# A two-helix minibinder against the allophycocyanin alpha-B chain

A lone tryptophan stood out among the residues of the binding site on the allophycocyanin alpha-B chain, a bacterial light-harvesting protein. The rest of this mostly helical surface mixed aromatic, aliphatic and polar side chains. All structures and outcomes described here were computed, and none was measured.

Target sequence: MSLITELILNADSEARYPAPKEIRIFQDFLKTGERRIRIAKTLAENEQRIVQNGSARFWERCPNTPSNSGNERKTASCQRDQGWYVRLIAYSILAGSERPLEEIGTFGIKEMYNNLEIPIRNIAECMRCLKEEAMSLMSEEDGAEVAPYFDLIINSLS

Starting binder, 63 residues: MSEEEKKIKKVLNDLRLTKKAMKKMYEKVGLDESDEKSYESLDADYSLAIEFYEEMLEELEED

A model of the two together, with the target as the first chain:
Amino acid sequence: MSLITELILNADSEARYPAPKEIRIFQDFLKTGERRIRIAKTLAENEQRIVQNGSARFWERCPNTPSNSGNERKTASCQRDQGWYVRLIAYSILAGSERPLEEIGTFGIKEMYNNLEIPIRNIAECMRCLKEEAMSLMSEEDGAEVAPYFDLIINSLS
Amino acid sequence: MSEEEKKIKKVLNDLRLTKKAMKKMYEKVGLDESDEKSYESLDADYSLAIEFYEEMLEELEED
């Protein structure tokens, strides 16, 4: 759920006009929109590159991980998941909120990978590699906006 | 339905809700000309994002 959707639902649930603070949040959401769209487009347009180069970094650090085992199905499955997290981060930046990432991305993630018998440390390192590659494709300022979203996932795996 | 398909549908629903919420806020609070231009730009970019995810969903449903 986006920041603006939450504001409207809160005001409506109380049968009230939006407060001055809520109006300022809406105005800021509008003003930051171009930056958020630019970042989201960079992630979406470069998803394949981020996954491919991020995987290469990851395999250098974790050479024995299942996605680097020579099993094409394991490699494809892992890279599909990586692509999904990049897309979800792009969407969460558009939404102006980490809530979509929490609701869709991190809920149950640790249990899922434990059930697949994949070391949680390897998944966290993979996300760090994706973060590094994504940030390398944008300005330092834009990268600083992206970093907390990757860190949310990484920290949920700690 | 696949997990990928479920995730795309959740994203689409939220994009559509956000577009509606922005319109509702815009109509309620009345903005100056500068904010109006920002709203129009962001609303148009949300429409493009919706189209992008709709195309992704269509490709998955064809498989």

The binder's first helix ran from the target's tryptophan, W84, past Y91 to I8 and F26. After a short loop, its second helix returned along the target's L30, I37, L94 and R87.

## 1. D45M

Binder D45, in the second helix, lay against target I37. The binder bearing D45M was predicted to engage the target more tightly than the starting design, and it became the best design so far. Methionine kept I37 and also reached K41 and L94. A flexible nonpolar chain probably suited this greasy patch better than a carboxylate, which is costly to withdraw from water.

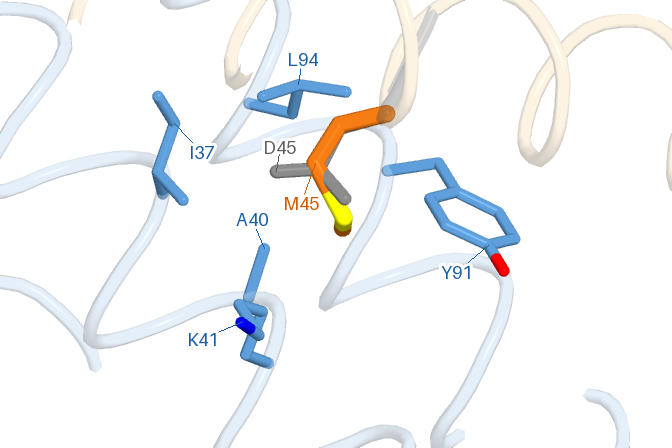
D45M near target I37, K41 and L94, with the old side chain gray, the new one orange and target residues blue. These views use one predicted model apiece and draw its polar contacts as dashes; the description keeps to bonds found in a majority of the models.

## 2. M45I

The next replacement put isoleucine in place of that methionine, which touched target I37, K41 and L94. Predicted binding fell sharply, and M45 stayed. The variant could not be placed reliably on the target. Greasiness alone was evidently insufficient: isoleucine is shorter and branches next to the backbone, so it may have lacked the necessary reach and flexibility.

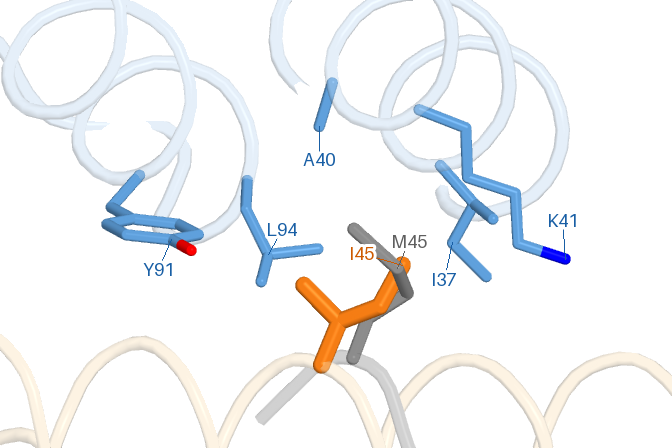
M45I beside target I37, K41 and L94.

## 3. V11I, M25R, Y26N and L42V

In the binder's first helix, V11 touched target P100 and I104, M25 met I8, P18 and F26, and Y26 grazed F26. In the second, L42 rested on F29 and I37. The variant's predicted affinity was far lower than that of the best design so far, and it was dropped. No dependable complex emerged. Arginine's charge in the nonpolar seat of M25 was a plausible liability, though the trial isolated none of the replacements.

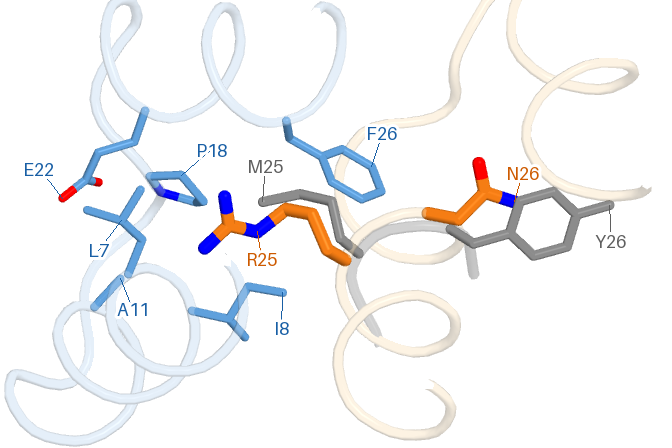
M25R and Y26N near target I8, P18 and F26.

## 4. K24I

Binder K24, late in the first helix, formed a salt bridge with target D12. Replacing it with isoleucine tightened the modelled grip greatly, and K24I was carried forward. Isoleucine lay against both I8 and D12, while binder L17 and K20 picked up M1 and L9, respectively. Covering the target's nonpolar N-terminal helix was apparently worth more than the ion pair, especially as binder K28 could also pair with D12.

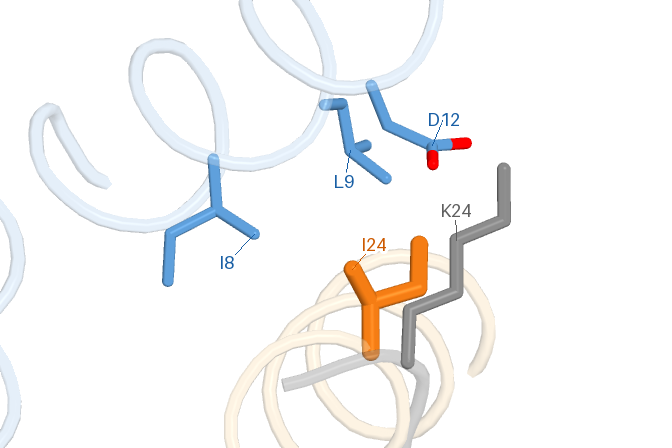
K24I beside target I8, L9 and D12.

## 5. L17Q

Binder L17, midway along the first helix, touched target M1 and L9. When L17Q was examined, the predicted result was near parity with the best design so far, and leucine was retained. Glutamine met the same residues. Its methylene groups may have supplied enough contact while its amide remained in water.

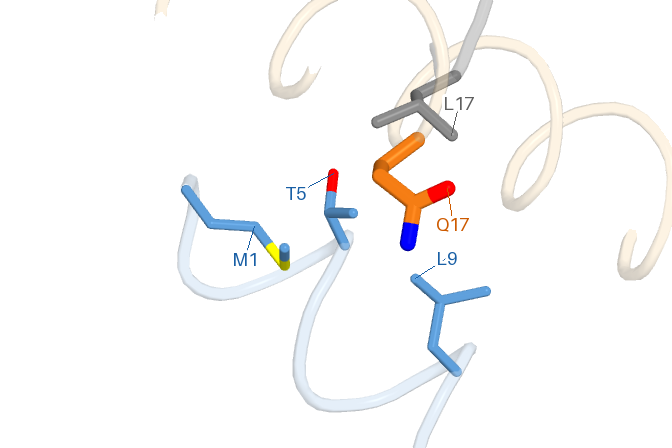
L17Q near target M1, T5 and L9.

## 6. L17M

The same leucine, against target M1 and L9, was next changed to methionine. The binder bearing L17M was predicted to engage the target less tightly than the best design so far, and it was set aside. Methionine also reached M1 and L9, so the contacts did not explain why it fared worse than glutamine.

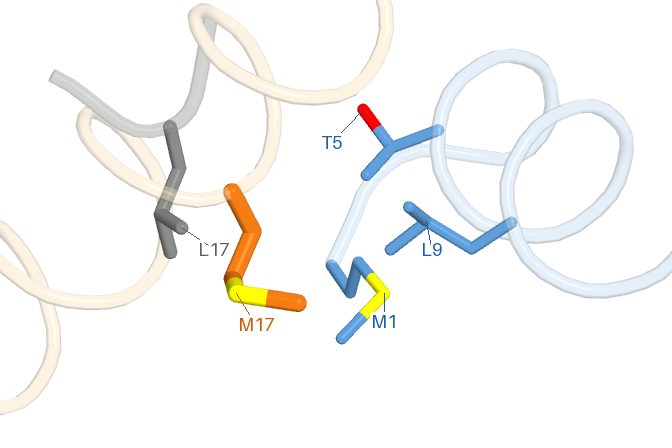
L17M near target M1, T5 and L9.

## 7. L31F

L31, in the binder's loop, rested on target F26 and L30. With phenylalanine there, computed binding went down, and leucine stayed. The ring kept both partners, but binder K28 lost P18 and S38 lost L30. The larger side chain may have nudged the segments flanking the loop out of position.

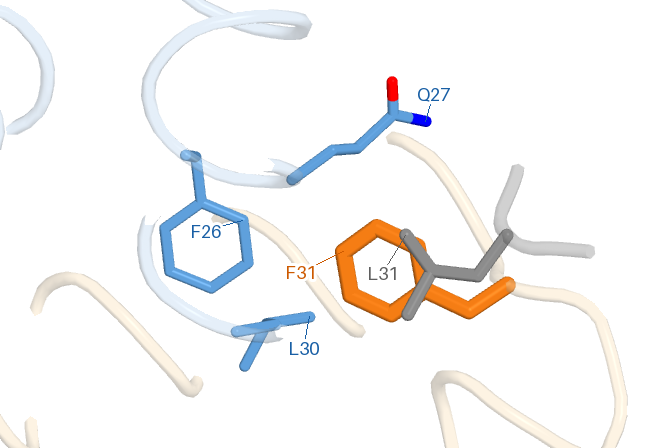
L31F beside target F26, Q27 and L30.

## 8. K7M, K20L, M22F and V29L

Along the binder's first helix, K7 touched target W84, K20 touched L9, and M22 met F26 and F29. In the loop, V29 lay against I23. Predicted affinity was much lower than for the best design so far, and the set was discarded. With no trustworthy bound arrangement, the cause remained open, although crowding by the bulkier residues at 22 and 29 was one possibility.

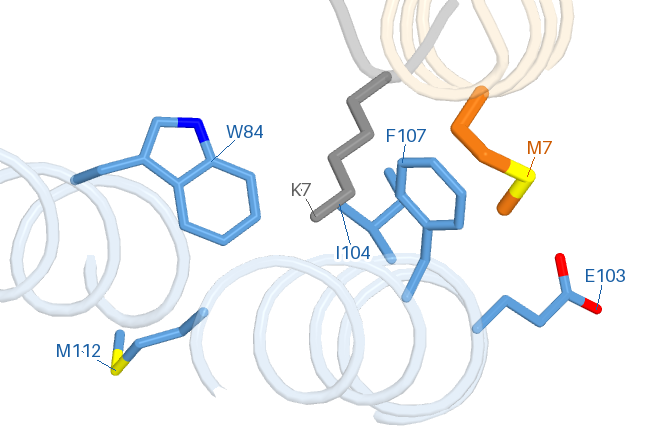
K7M near target W84, I104 and F107.

## 9. S41Y

Binder S41, in the second helix, only brushed target I37. Changing it to tyrosine loosened the modelled grip markedly, and serine was kept. The ring reached E34 and I37, but on the other helix L17 lost M1, and K20 and A21 lost L9. Accommodating it may have tilted the binder away from the target's N-terminal helix.

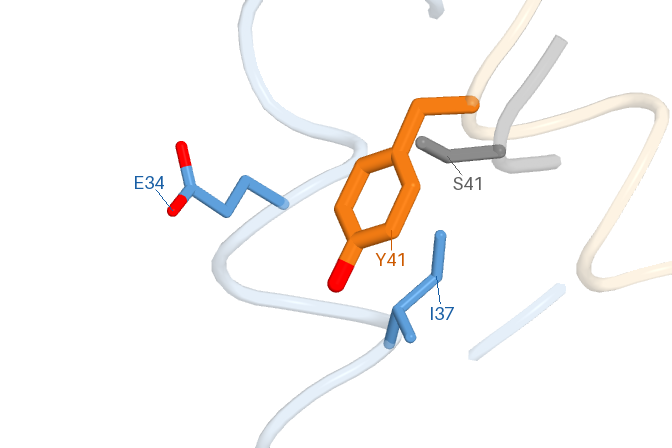
S41Y beside target E34 and I37.

## 10. A21E

A21, in the binder's first helix, nestled among target T5, I8 and L9. For A21E, the computed result was a loss relative to the best design so far, which stood unchanged. Glutamate kept I8 and L9 but left T5 and approached the like-charged D12, while binder I24 lost I8. Both bulk and repulsion probably contributed.

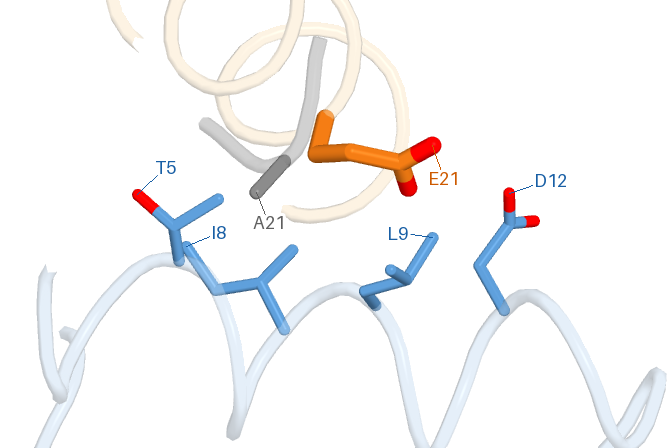
A21E among target T5, I8, L9 and D12.

## 11. A21L

Leucine was then tried in place of the same alanine, amid target T5, I8 and L9. This binder was predicted to engage the target far less tightly than the best design so far, and A21 remained. Leucine touched only I8, and binder L17 and K20 lost their partners. Since an uncharged side chain fared even worse than glutamate, space was the likely constraint: alanine seemed to let the helices approach closely.

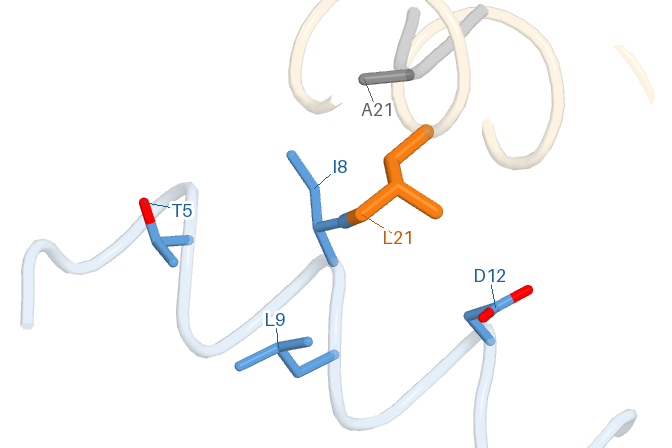
A21L among target T5, I8, L9 and D12.

## 12. K10Y, L48E, F52Y and Y53Q

Binder K10, in the first helix, touched target I104. In the second, L48 had no lasting partner, F52 lay on R87, and Y53 lay on Y91. Predicted binding went up, and the variant became the best design so far.

Y10 spanned I104 and F107, Y52 kept R87, and Q53 added a hydrogen bond to its contact with Y91, while E48 stayed clear of the target. Binder E4 and K7 formed salt bridges with R80 and D81, respectively, although E3 came near the like-charged E111. Wider aromatic contact and the new polar pairings may all have helped, but no replacement could be credited alone.

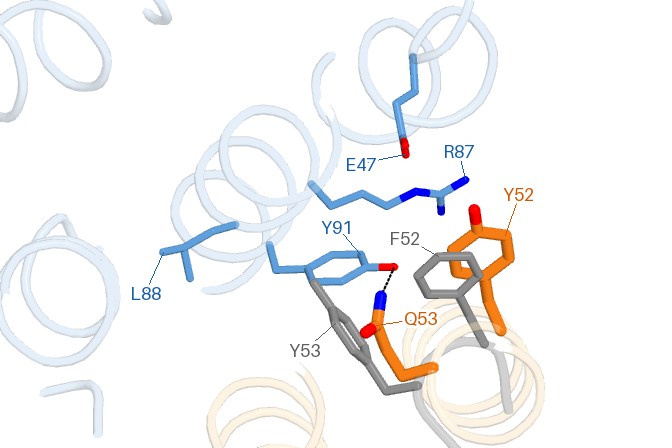
Y53Q and F52Y near target R87, L88 and Y91.

## 13. Q53F

Binder Q53 rested on target Y91 and hydrogen-bonded to it. The predicted affinity of Q53F was far below that of the best design so far, so glutamine stayed. Phenylalanine met W84 instead, binder D14 moved from P100 to Y91, and the salt bridge from K7 to D81 disappeared. The ring could not reproduce the amide's hydrogen bond and probably unsettled this end of the interface.

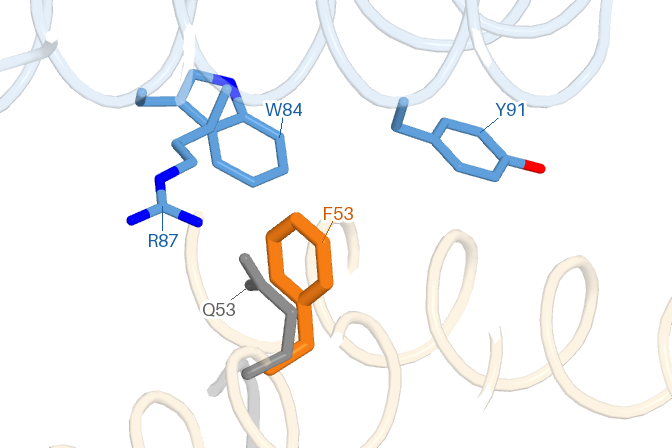
Q53F near target W84, R87 and Y91.

## 14. K7Y

Binder K7 lay on target W84 and paired with D81. Exchanging it for tyrosine left the modelled grip about as it was, and lysine was retained. Tyrosine also lay on W84 and hydrogen-bonded to its backbone, which may have compensated for the lost salt bridge.

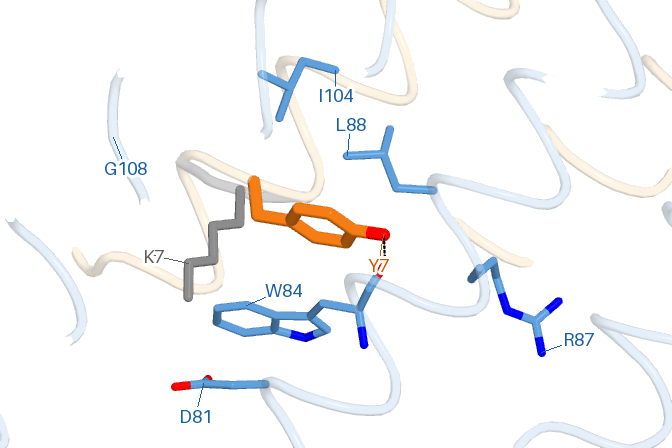
K7Y near target D81, W84 and I104.

## 15. E4D, L15F, I24V and Q53R

Binder E4 paired with target R80, L15 touched Y91, I24 met I8 and D12, and Q53 hydrogen-bonded to Y91. The predicted result was a large loss relative to the best design so far, and none of the replacements was kept. F15 added L94, but V24 held only I8, and neither D4 nor R53 found a stable partner. Shortening residues 4 and 24 and removing the amide at 53 could each have contributed.

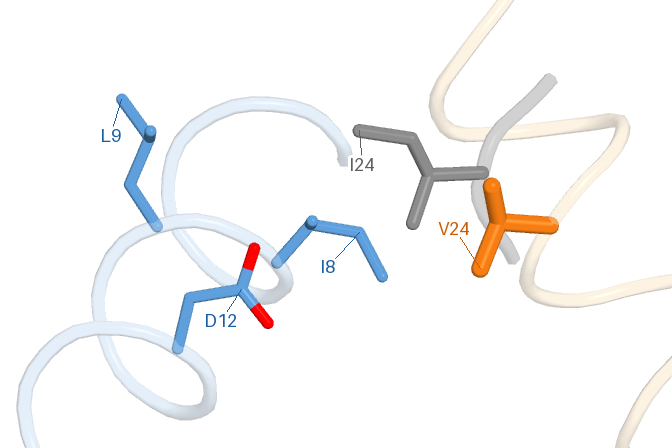
I24V beside target I8, L9 and D12.

## 16. E4F, L31E, D35G and S41N

Binder E4 paired with target R80, and L31 touched F26 and L30. D35, early in the second helix, lay on L30 and paired with K31, while S41 skimmed I37. This variant was predicted to engage the target much less tightly than the best design so far, and it was dropped. F4 lay on R80 and W84 without a salt bridge, E31 lost F26, G35 only grazed L30, and N41 made little contact. Lost ion pairs and poorer nonpolar cover were likely causes, though their effects could not be separated.

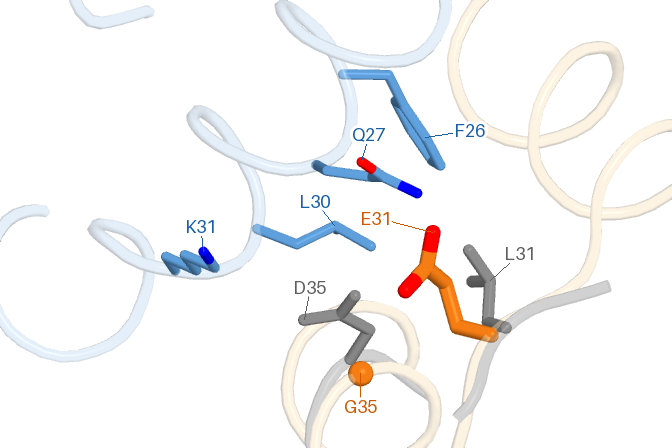
L31E and D35G near target F26, L30 and K31.

## The final design and the target's preferences

The best design overall came from trial 12 and carried K10Y, K24I, D45M, L48E, F52Y and Y53Q. It was predicted to bind far more tightly than the starting design, with a confidently modelled interface.

Final sequence: MSEEEKKIKYVLNDLRLTKKAMKIMYEKVGLDESDEKSYESLDAMYSEAIEYQEEMLEELEED

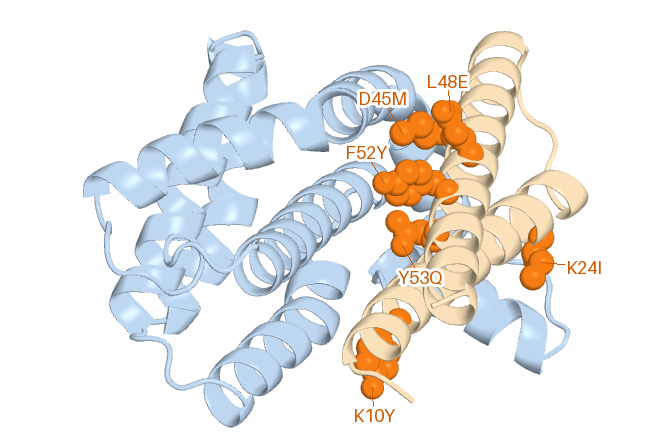
The final complex, with the target pale blue, the binder pale orange and side chains that differ from the start as orange spheres.

The predictions favored nonpolar side chains matched to the available space: isoleucine at binder position 24 over target I8, methionine at 45 reaching L94, alanine at 21 against T5, I8 and L9, and leucine at 31 on F26 and L30. Binder M22, M25 and L42 completed this surface, though none was tested alone.

Toward W84 and Y91, the favored chemistry was more mixed. Glutamine at binder position 53 hydrogen-bonded to Y91, and position 7 accepted lysine or tyrosine against W84. Tyrosine at 10 over I104 and F107, and glutamate at 4 opposite R80, belonged to the best design but were never isolated.

The predictions argued against aspartate or isoleucine at 45, methionine at 17, and phenylalanine at 53. They also disfavored added bulk at 21, 31 and 41, where larger side chains came at the cost of contacts elsewhere.